The target is a tail assembly chaperone, or possibly one domain of it. Its binding site is mostly helical, with a loop running between two of the helices. The binder is an antibody Fv, numbered sequentially along each chain rather than by an antibody scheme. The structures and every effect on binding below came from computation, not from experiments.

Target sequence: MPDMPYMERVGRQFVSDMNEVLTGIDRINSLRAVAKPANREKADKYLKLYTEQNLPPKTMAEWRVLRDGMIKRLRG

Starting Fv: VH: QVQLVQSGAEVKKPGSSVKVSCKASGYKFYDANIEWVRQAPGQGLEWMGIIYPLHDVIDYNQRFKGRVTITADESTSTAYMELSSLRSEDTAVYYCARKLLGSHLRLDLWGQGTLVTVSS VL: DIVMTQTPLSLSVTPGQPASISCRSSQSLVDMRGNNYLHWYLQKPGQSPQLLIYEASNRFSGVPDRFSGSGSGTDFTLKISRVEAEDVGVYYCMQPLGLPSTFGQGTKLEIK

Predicted starting complex, target first:
Amino acid sequence: MPDMPYMERVGRQFVSDMNEVLTGIDRINSLRAVAKPANREKADKYLKLYTEQNLPPKTMAEWRVLRDGMIKRLRG
Amino acid sequence: QVQLVQSGAEVKKPGSSVKVSCKASGYKFYDANIEWVRQAPGQGLEWMGIIYPLHDVIDYNQRFKGRVTITADESTSTAYMELSSLRSEDTAVYYCARKLLGSHLRLDLWGQGTLVTVSS
Amino acid sequence: DIVMTQTPLSLSVTPGQPASISCRSSQSLVDMRGNNYLHWYLQKPGQSPQLLIYEASNRFSGVPDRFSGSGSGTDFTLKISRVEAEDVGVYYCMQPLGLPSTFGQGTKLEIK
């Protein structure tokens, strides 16, 4: 079994990752409000995936790439 | 009907390029990712890359670095894979496969495959 | 790359007998929610691969219940309780967790 310092580091990393995810979702929601209609529909799909607890990306590295792709789409 | 239909077989010379198409029908194109997998004769399956139409993101297996280009056209619901600087060992059947967003990362629908033969 | 190792690479089975195929990964395929990112595909002769089992143990739609999957982490097994003629082909395990996604080498199932 992992020792207590290891378990504590894993817990802190999880909280940090969740905060980053929530911040990214909030930013995408704000950009959605002023996006073109076709991109707004795609933003709605993106937000539904996370709010309905579907499958989050399997790694934070993947999540950041996908977040940034959606942000770029919504700004276009 | 939900399907992925690929372009026809091709015969190519070494050093040239090939572009394989994969037309999706029966679902909204941005509801799924499209992944590309190849299979050399008598060999196993090799993942080449993925396009995420919803996020407008593309990623590649680094083994093919610089030689593979994946694109898509949402208006025609078609994904493309182009492989350049072809070699004889690129002779393979190339498949596209879909992964529905929210579906636990599984490839539940495959195209029929496109045979690309590279010979001198 | 996450290496996927299948054993055996070839299997010859009398109809009606069971078959078992092992798949081992070089890294754990379980996420923090307990999901095992291991899928099994069957490629029948002359056909595209088709999904059989997803997330180690869930049968895909239309897959007969004689197919079952088990395992967790790095060790996974596909079992066929009674092999039928239509089960011939090559079986692949696959992980979509790491980048690139990788497949096992394949296990060719034949009827003897």
């Amino acid at each position: 079994m992992p020792d207590m310092p290891y378990m504590e580091r894993v817990g802190r990393q999880f909280v940090s990752d969740m905060n980053e995810v929530l911040t990214g979702i909030d930013r995408i929601n704000s950009l959605r409000a002023v996006a073109k209609p076709a991109n707004r529909e795609k933003a709605d799909k993106y937000l539904k995936l996370y709010t309905e607890q579907n499958l989050p990306p399997k790694t934070m590295a993947e999540w950041r790439v996908l977040r940034d792709g959606m942000i770029k789409r919504l700004r276009g | 009907q939900v399907q992925l239909v690929q372009s026809g077989a091709e015969v190519k010379k070494p050093g040239s390029s090939v572009k394989v198409s994969c037309k999706a029908s029966g679902y909204k194109f941005y509801d799924a990712n499209i992944e590309w997998v190849r299979q050399a004769p008598g060999q196993g399956l090799e993942w080449m890359g993925i396009i995420y139409p919803l996020h407008d993101v593309i990623d590649y297996n680094q083994r093919f670095k610089g030689r593979v280009t994946i694109t898509a056209d949402e208006s025609t619901s078609t994904a493309y894979m182009e492989l350049s600087s072809l070699r004889s060992e690129d002779t393979a059947v190339y498949y596209c496969a879909r992964k529905l967003l929210g579906s636990h990362l599984r490839l539940d629908l495959w195209g029929q495959g496109t045979l690309v033969t590279v010979s001198s | 790359d996450i290496v996927m190792t299948q054993t055996p690479l070839s299997l010859s089975v009398t109809p009606g007998q069971p078959a078992s195929i092992s798949c081992r990964s070089s890294q754990s395929l379980v996420d923090m929610r307990g999901n095992n990112y291991l899928h099994w595909y069957l490629q029948k002769p002359g056909q595209s691969p088709q999904l059989l089992i997803y997330e180690a143990s869930n049968r895909f739609s239309g897959v007969p219940d004689r197919f079952s999957g088990s395992g967790s982490g790095t060790d996974f097994t596909l079992k066929i309780s009674r092999v039928e003629a239509e089960d011939v082909g090559v079986y692949y395990c696959m992980q979509p967790l790491g980048l690139p996604s990788t497949f096992g080498q394949g296990t060719k199932l034949e009827i003897k």

Binder residues are labelled heavy or light. In the starting model, heavy K28, Y30, D31 and E74 met a charged patch formed by target E41, K42 and K45. CDR-H2 covered a more hydrophobic surface around target Y46, V65, L66 and M70. CDR-H3 reached target L49 and the loop, while the light chain touched target F14 and the loop residue K58. Each mutant was made from, and compared with, the best design so far, called the baseline.

Heavy Y52→R gave a large predicted loss. This CDR-H2 tyrosine had hydrogen-bonded to target E62 while resting against target L66, and with arginine the complex could not be modelled reliably. Arginine might seem a natural partner for a glutamate, but it probably could not replace a ring that both covers a leucine and holds a hydroxyl in position.

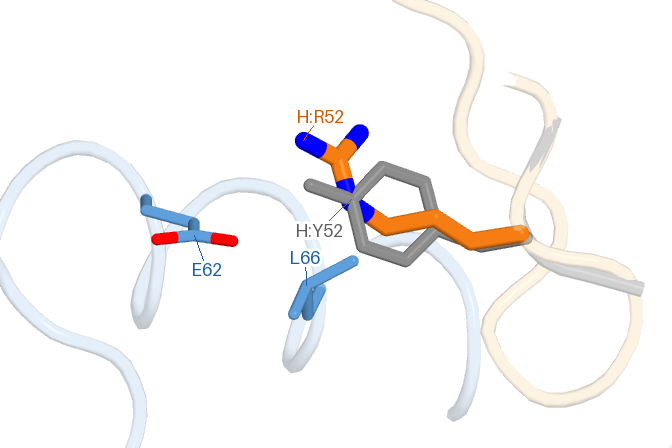
Heavy Y52→R laid onto the baseline pose near target E62 and L66, with the old side chain gray, the new one orange and target residues blue. Throughout, dashed lines are the polar contacts of just the one model drawn; some don't hold up in repeat predictions, and the text doesn't count them.

Heavy L54→Y ranked far lower. The leucine had nestled among target K42, K45, Y46 and M70, with its backbone hydrogen-bonded to target R73. Lysine stems offer hydrocarbon surface, so leucine suits this spot despite the nearby charges. The mutant had no dependable placement, and one plausible reading is that the longer, flatter tyrosine was a poor match in shape.

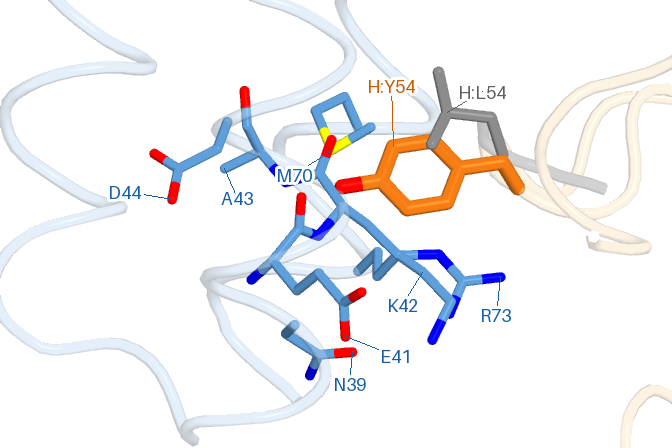
Heavy L54→Y overlaid on the baseline pose, with target residues including K42, M70 and R73.

Heavy L101→F, in CDR-H3, was expected to hurt badly. Leucine lay against target L49, and so did phenylalanine, so the contacts do not explain the result. Keeping a side chain hydrophobic was not enough to preserve the ranking.

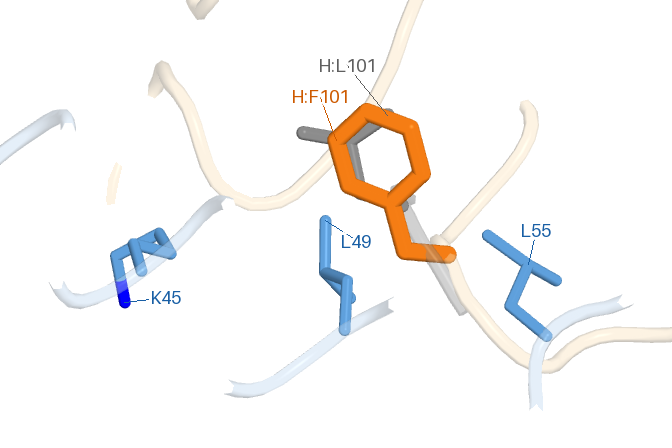
Heavy L101→F beside target K45, L49 and L55.

Light R33→L brought a large predicted loss. This CDR-L1 arginine had only grazed target N54 and P56, yet without it the binding mode became uncertain. Such faint contacts offer little explanation for so big an effect.

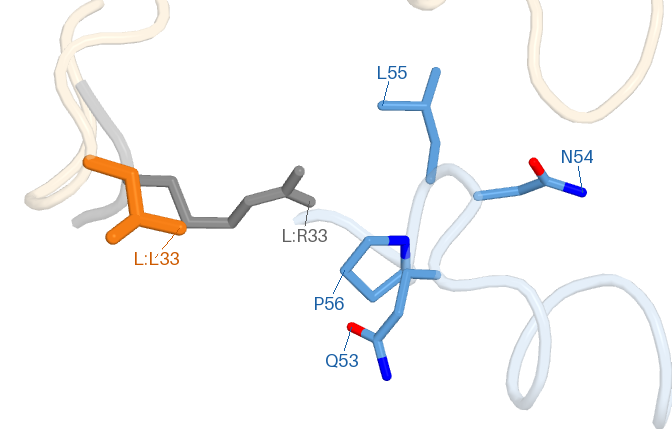
Light R33→L laid onto the baseline pose near target Q53, N54, L55 and P56.

With heavy D31→S, the design ranked far lower. The aspartate had formed a salt bridge from CDR-H1 to target K45, and the serine mutant gave no trustworthy arrangement. Serine is polar but shorter and uncharged, which suggests that pairing with this lysine mattered.

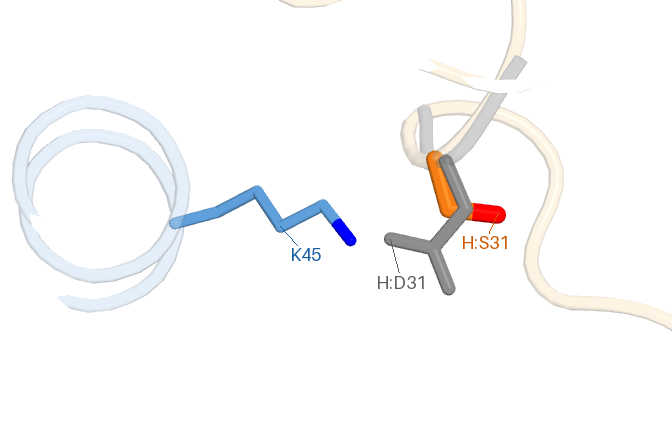
Heavy D31→S overlaid on the baseline pose beside target K45.

Light P96→S produced a predicted gain and became the baseline. Both residues hydrogen-bonded to target K58 through the CDR-L3 backbone, so the differences lay elsewhere. Light Y37 came to rest against that lysine, heavy L105 left it, and heavy R106 brought a potentially unfavorable positive charge close to it. Releasing proline's backbone constraint may have let the neighboring loops settle differently.

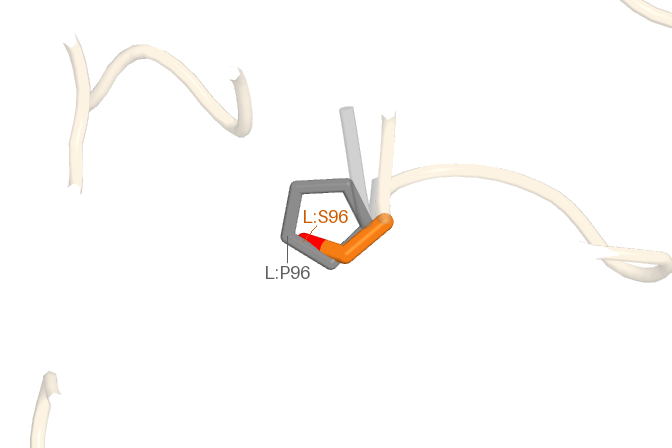
Light P96→S, with no target residue near enough to be drawn.

Heavy V57→W ranked far below this new baseline. Tryptophan touched target V65 and L66, just as valine had. Elsewhere, heavy H55 gained a hydrogen bond to target Y50, while light Y37 and heavy R106 drew away from target K58. The large ring may have disturbed how the Fv sat, although these contacts point to no clear cause.

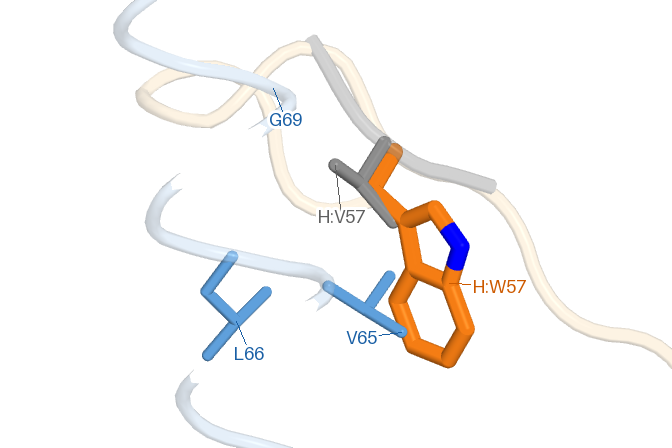
Heavy V57→W with target V65, L66 and G69.

Light R33→L, now made alongside light S96, was again expected to hurt severely. In this baseline the arginine leaned on target P56, and leucine once more left the complex poorly defined. Leucine can make hydrophobic contact with a proline, so arginine's reach or polar tip was probably what went missing.

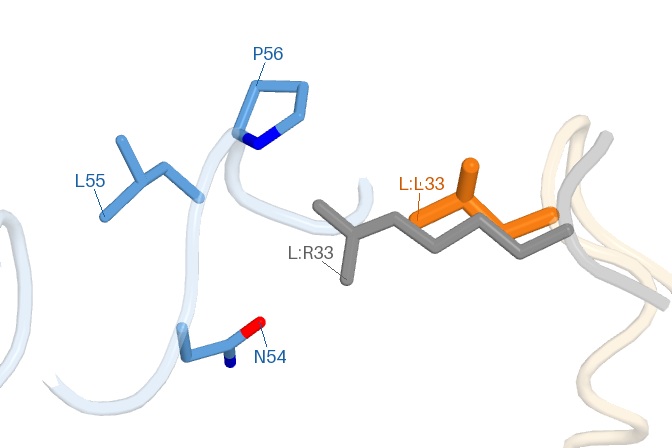
Light R33→L laid onto the baseline pose near target N54, L55 and P56.

Heavy H55→S led to a large predicted loss. Histidine had sat against target Y46 and L66, whereas serine met target L66, G69 and M70 in a shifted pose. Heavy Y52 picked up target V65, heavy L54 reached target L66, and heavy K99 formed a salt bridge with target E62. However, heavy K28 lost its salt bridge to target E41, and heavy Y30 stopped packing against target E41 and K42. The histidine ring may have helped keep the heavy chain aligned across both helices.

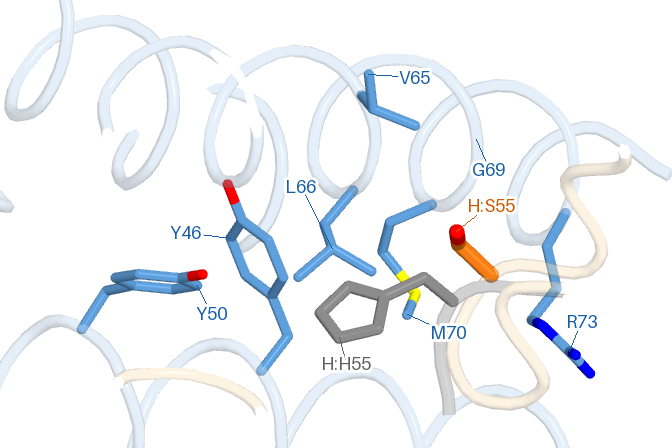
Heavy H55→S among target residues including Y46, L66, G69 and M70.

Light R33→F ranked far lower. Where arginine had contacted target P56, phenylalanine yielded no reliable model of the complex. Aromatic rings often stack well on proline, but this one shared leucine's fate, again suggesting a need for length and polarity.

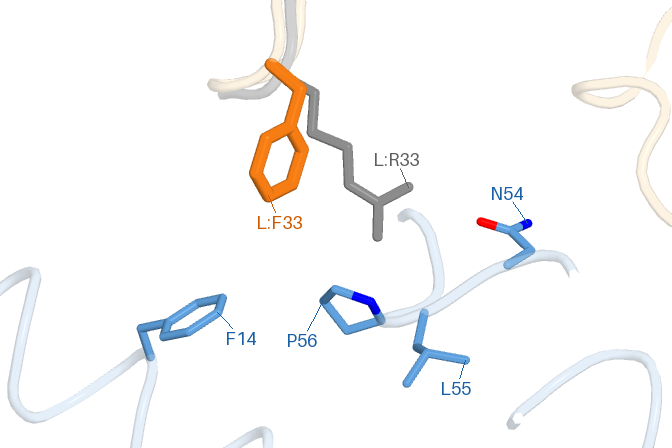
Light R33→F overlaid on the baseline pose with target F14, N54, L55 and P56.

Heavy L54→D was expected to hurt a great deal. Target K42, K45 and R73 make the surroundings look inviting for an acid, but the mutant could not be placed with confidence. Leucine had covered the lysine side chains along with target Y46 and M70. Aspartate probably gave up that packing and put a charge where shedding water would be costly.

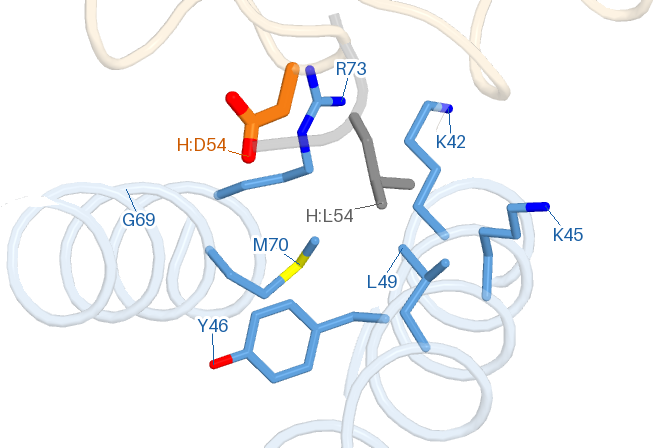
Heavy L54→D laid onto the baseline pose, with target residues including K42, K45, Y46, M70 and R73.

Heavy L54→S also showed a large predicted loss. Serine could in principle keep the backbone hydrogen bond to target R73, but it has little surface to offer target Y46 and M70, and no convincing pose emerged. With aromatic, acidic and small polar replacements all far behind, this position appeared to need a medium-sized aliphatic side chain.

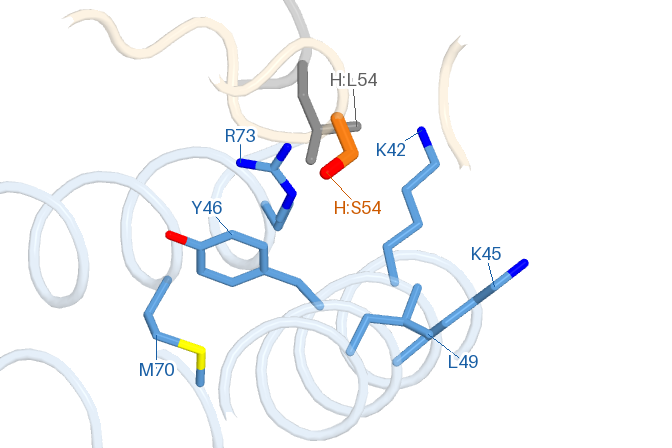
Heavy L54→S with target K42, K45, Y46, L49, M70 and R73.

Light S96→W left the ranking essentially unchanged, so serine stayed. Tryptophan kept the backbone hydrogen bond to target K58 and added packing against it, with no evident benefit. Since such different sizes performed alike, the earlier predicted gain here probably owed more to removing proline than to anything special about serine.

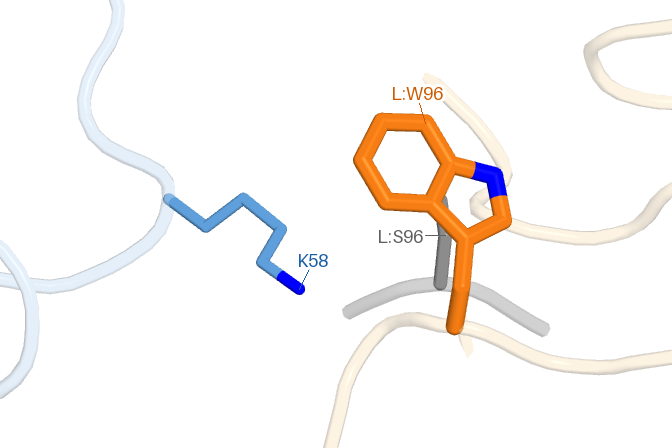
Light S96→W next to target K58.

Light Y37→N ranked higher and was carried forward with light S96. Tyrosine had pressed against target K58, whereas asparagine scarcely reached it. Other CDR-L1 residues closed in, with light D31 meeting target K58 and light M32 gaining target P56 and P57. Removing the bulky ring seems to have let the two loops fit more closely, so giving up a contact at one position can pay off through its neighbors.

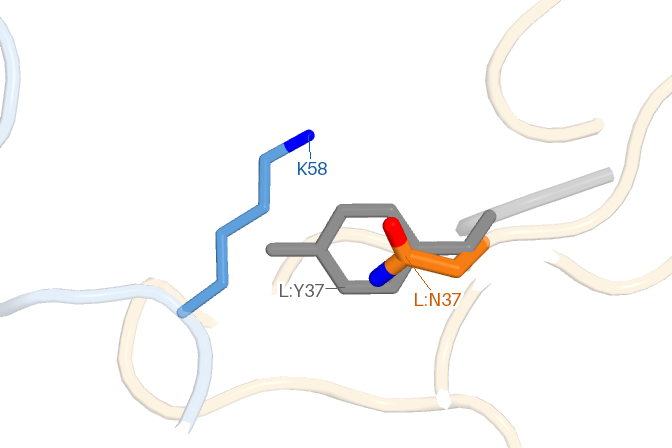
Light Y37→N next to target K58.

Light M32→G came with a predicted loss. Methionine had spread across target F14 and the stretch from P56 to M60. Glycine retained the backbone-to-backbone hydrogen bond with target K58 but none of that packing. The long, flexible, nonpolar side chain therefore appeared to contribute something the backbone alone could not.

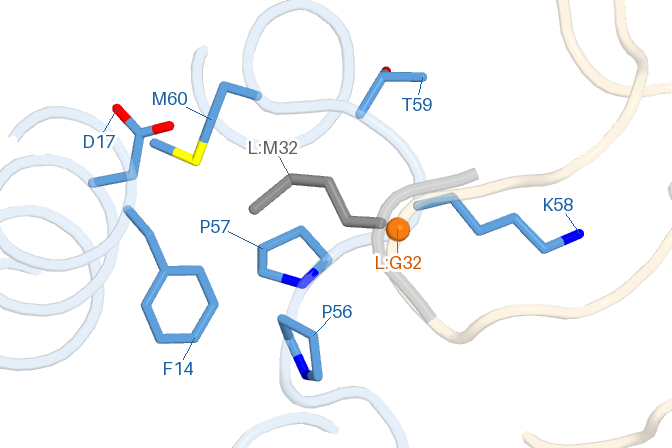
Light M32→G with target F14, D17 and P56 through M60.

Heavy Y30→D ranked about level with the baseline and was not kept. Tyrosine had hydrogen-bonded to target E41 and lain along target E41, K42 and K45. Aspartate stayed in touch with both lysines and formed salt bridges to them, but it lost target E41, as did heavy K28. The new charge pairs may simply have offset what was given up.

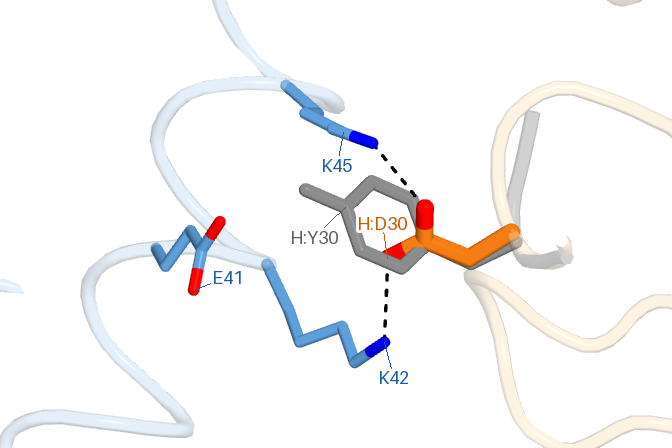
Heavy Y30→D with target E41, K42 and K45.

Light N37→Q made no appreciable predicted difference, and asparagine remained. The longer amide restored packing against target K58, which asparagine only brushed. Tyrosine had made that contact too, so the preference here probably reflected a slimmer polar side chain more than whether it touched the lysine.

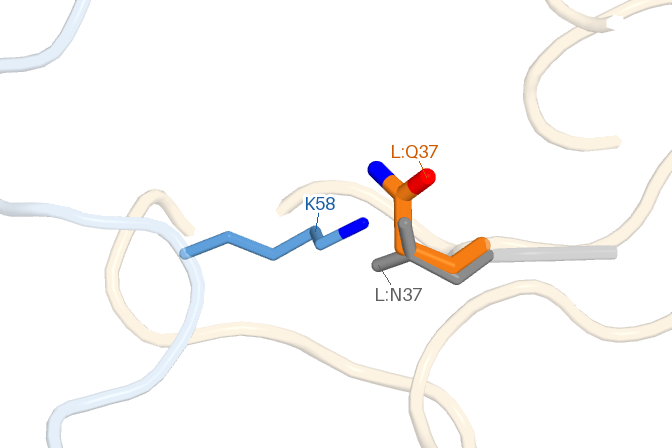
Light N37→Q next to target K58.

The best design overall carried two changes, light P96→S and light Y37→N, and ranked far higher than the starting Fv.

Its sequence: VH: QVQLVQSGAEVKKPGSSVKVSCKASGYKFYDANIEWVRQAPGQGLEWMGIIYPLHDVIDYNQRFKGRVTITADESTSTAYMELSSLRSEDTAVYYCARKLLGSHLRLDLWGQGTLVTVSS VL: DIVMTQTPLSLSVTPGQPASISCRSSQSLVDMRGNNNLHWYLQKPGQSPQLLIYEASNRFSGVPDRFSGSGSGTDFTLKISRVEAEDVGVYYCMQSLGLPSTFGQGTKLEIK

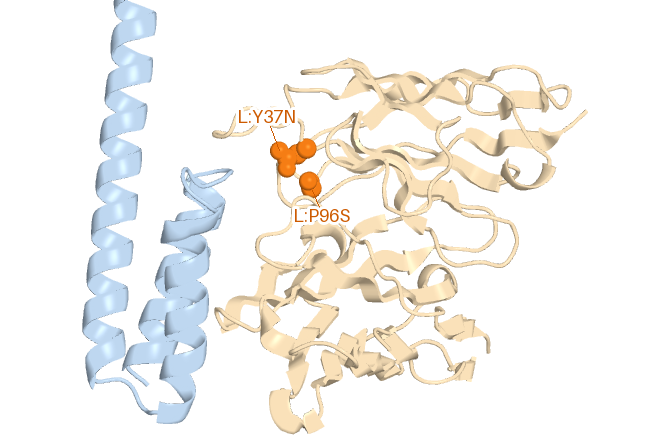
The whole final complex, with the target pale blue, the binder pale orange and the side chains that differ from the start as orange spheres.

On the target's helices, the predictions favor keeping the heavy chain's close fit. That means leucine at heavy 54 against target K42, K45 and Y46, tyrosine at heavy 52 spanning target E62 and L66, and histidine at heavy 55 against target Y46 and L66. They also favor modest aliphatic side chains at heavy 57 and 101, and an acid at heavy 31 to pair with target K45. Heavy 30 accepted either tyrosine or aspartate.

At the target's loop, they favor giving CDR-L1 room to approach K58, with an amide at light 37 and serine or tryptophan in place of proline at light 96. Methionine at light 32 supplied broad nonpolar coverage. Light 33 called for arginine, which in the final model hydrogen-bonded to target N54 and the backbone of target P56. The changes they argue against are aromatic rings at heavy 54, 57 or 101, trimming heavy 31, 54 or 55 or light 32, hydrophobic replacements for light R33, and charges placed at heavy 52 or 54 merely because an opposite charge lies nearby.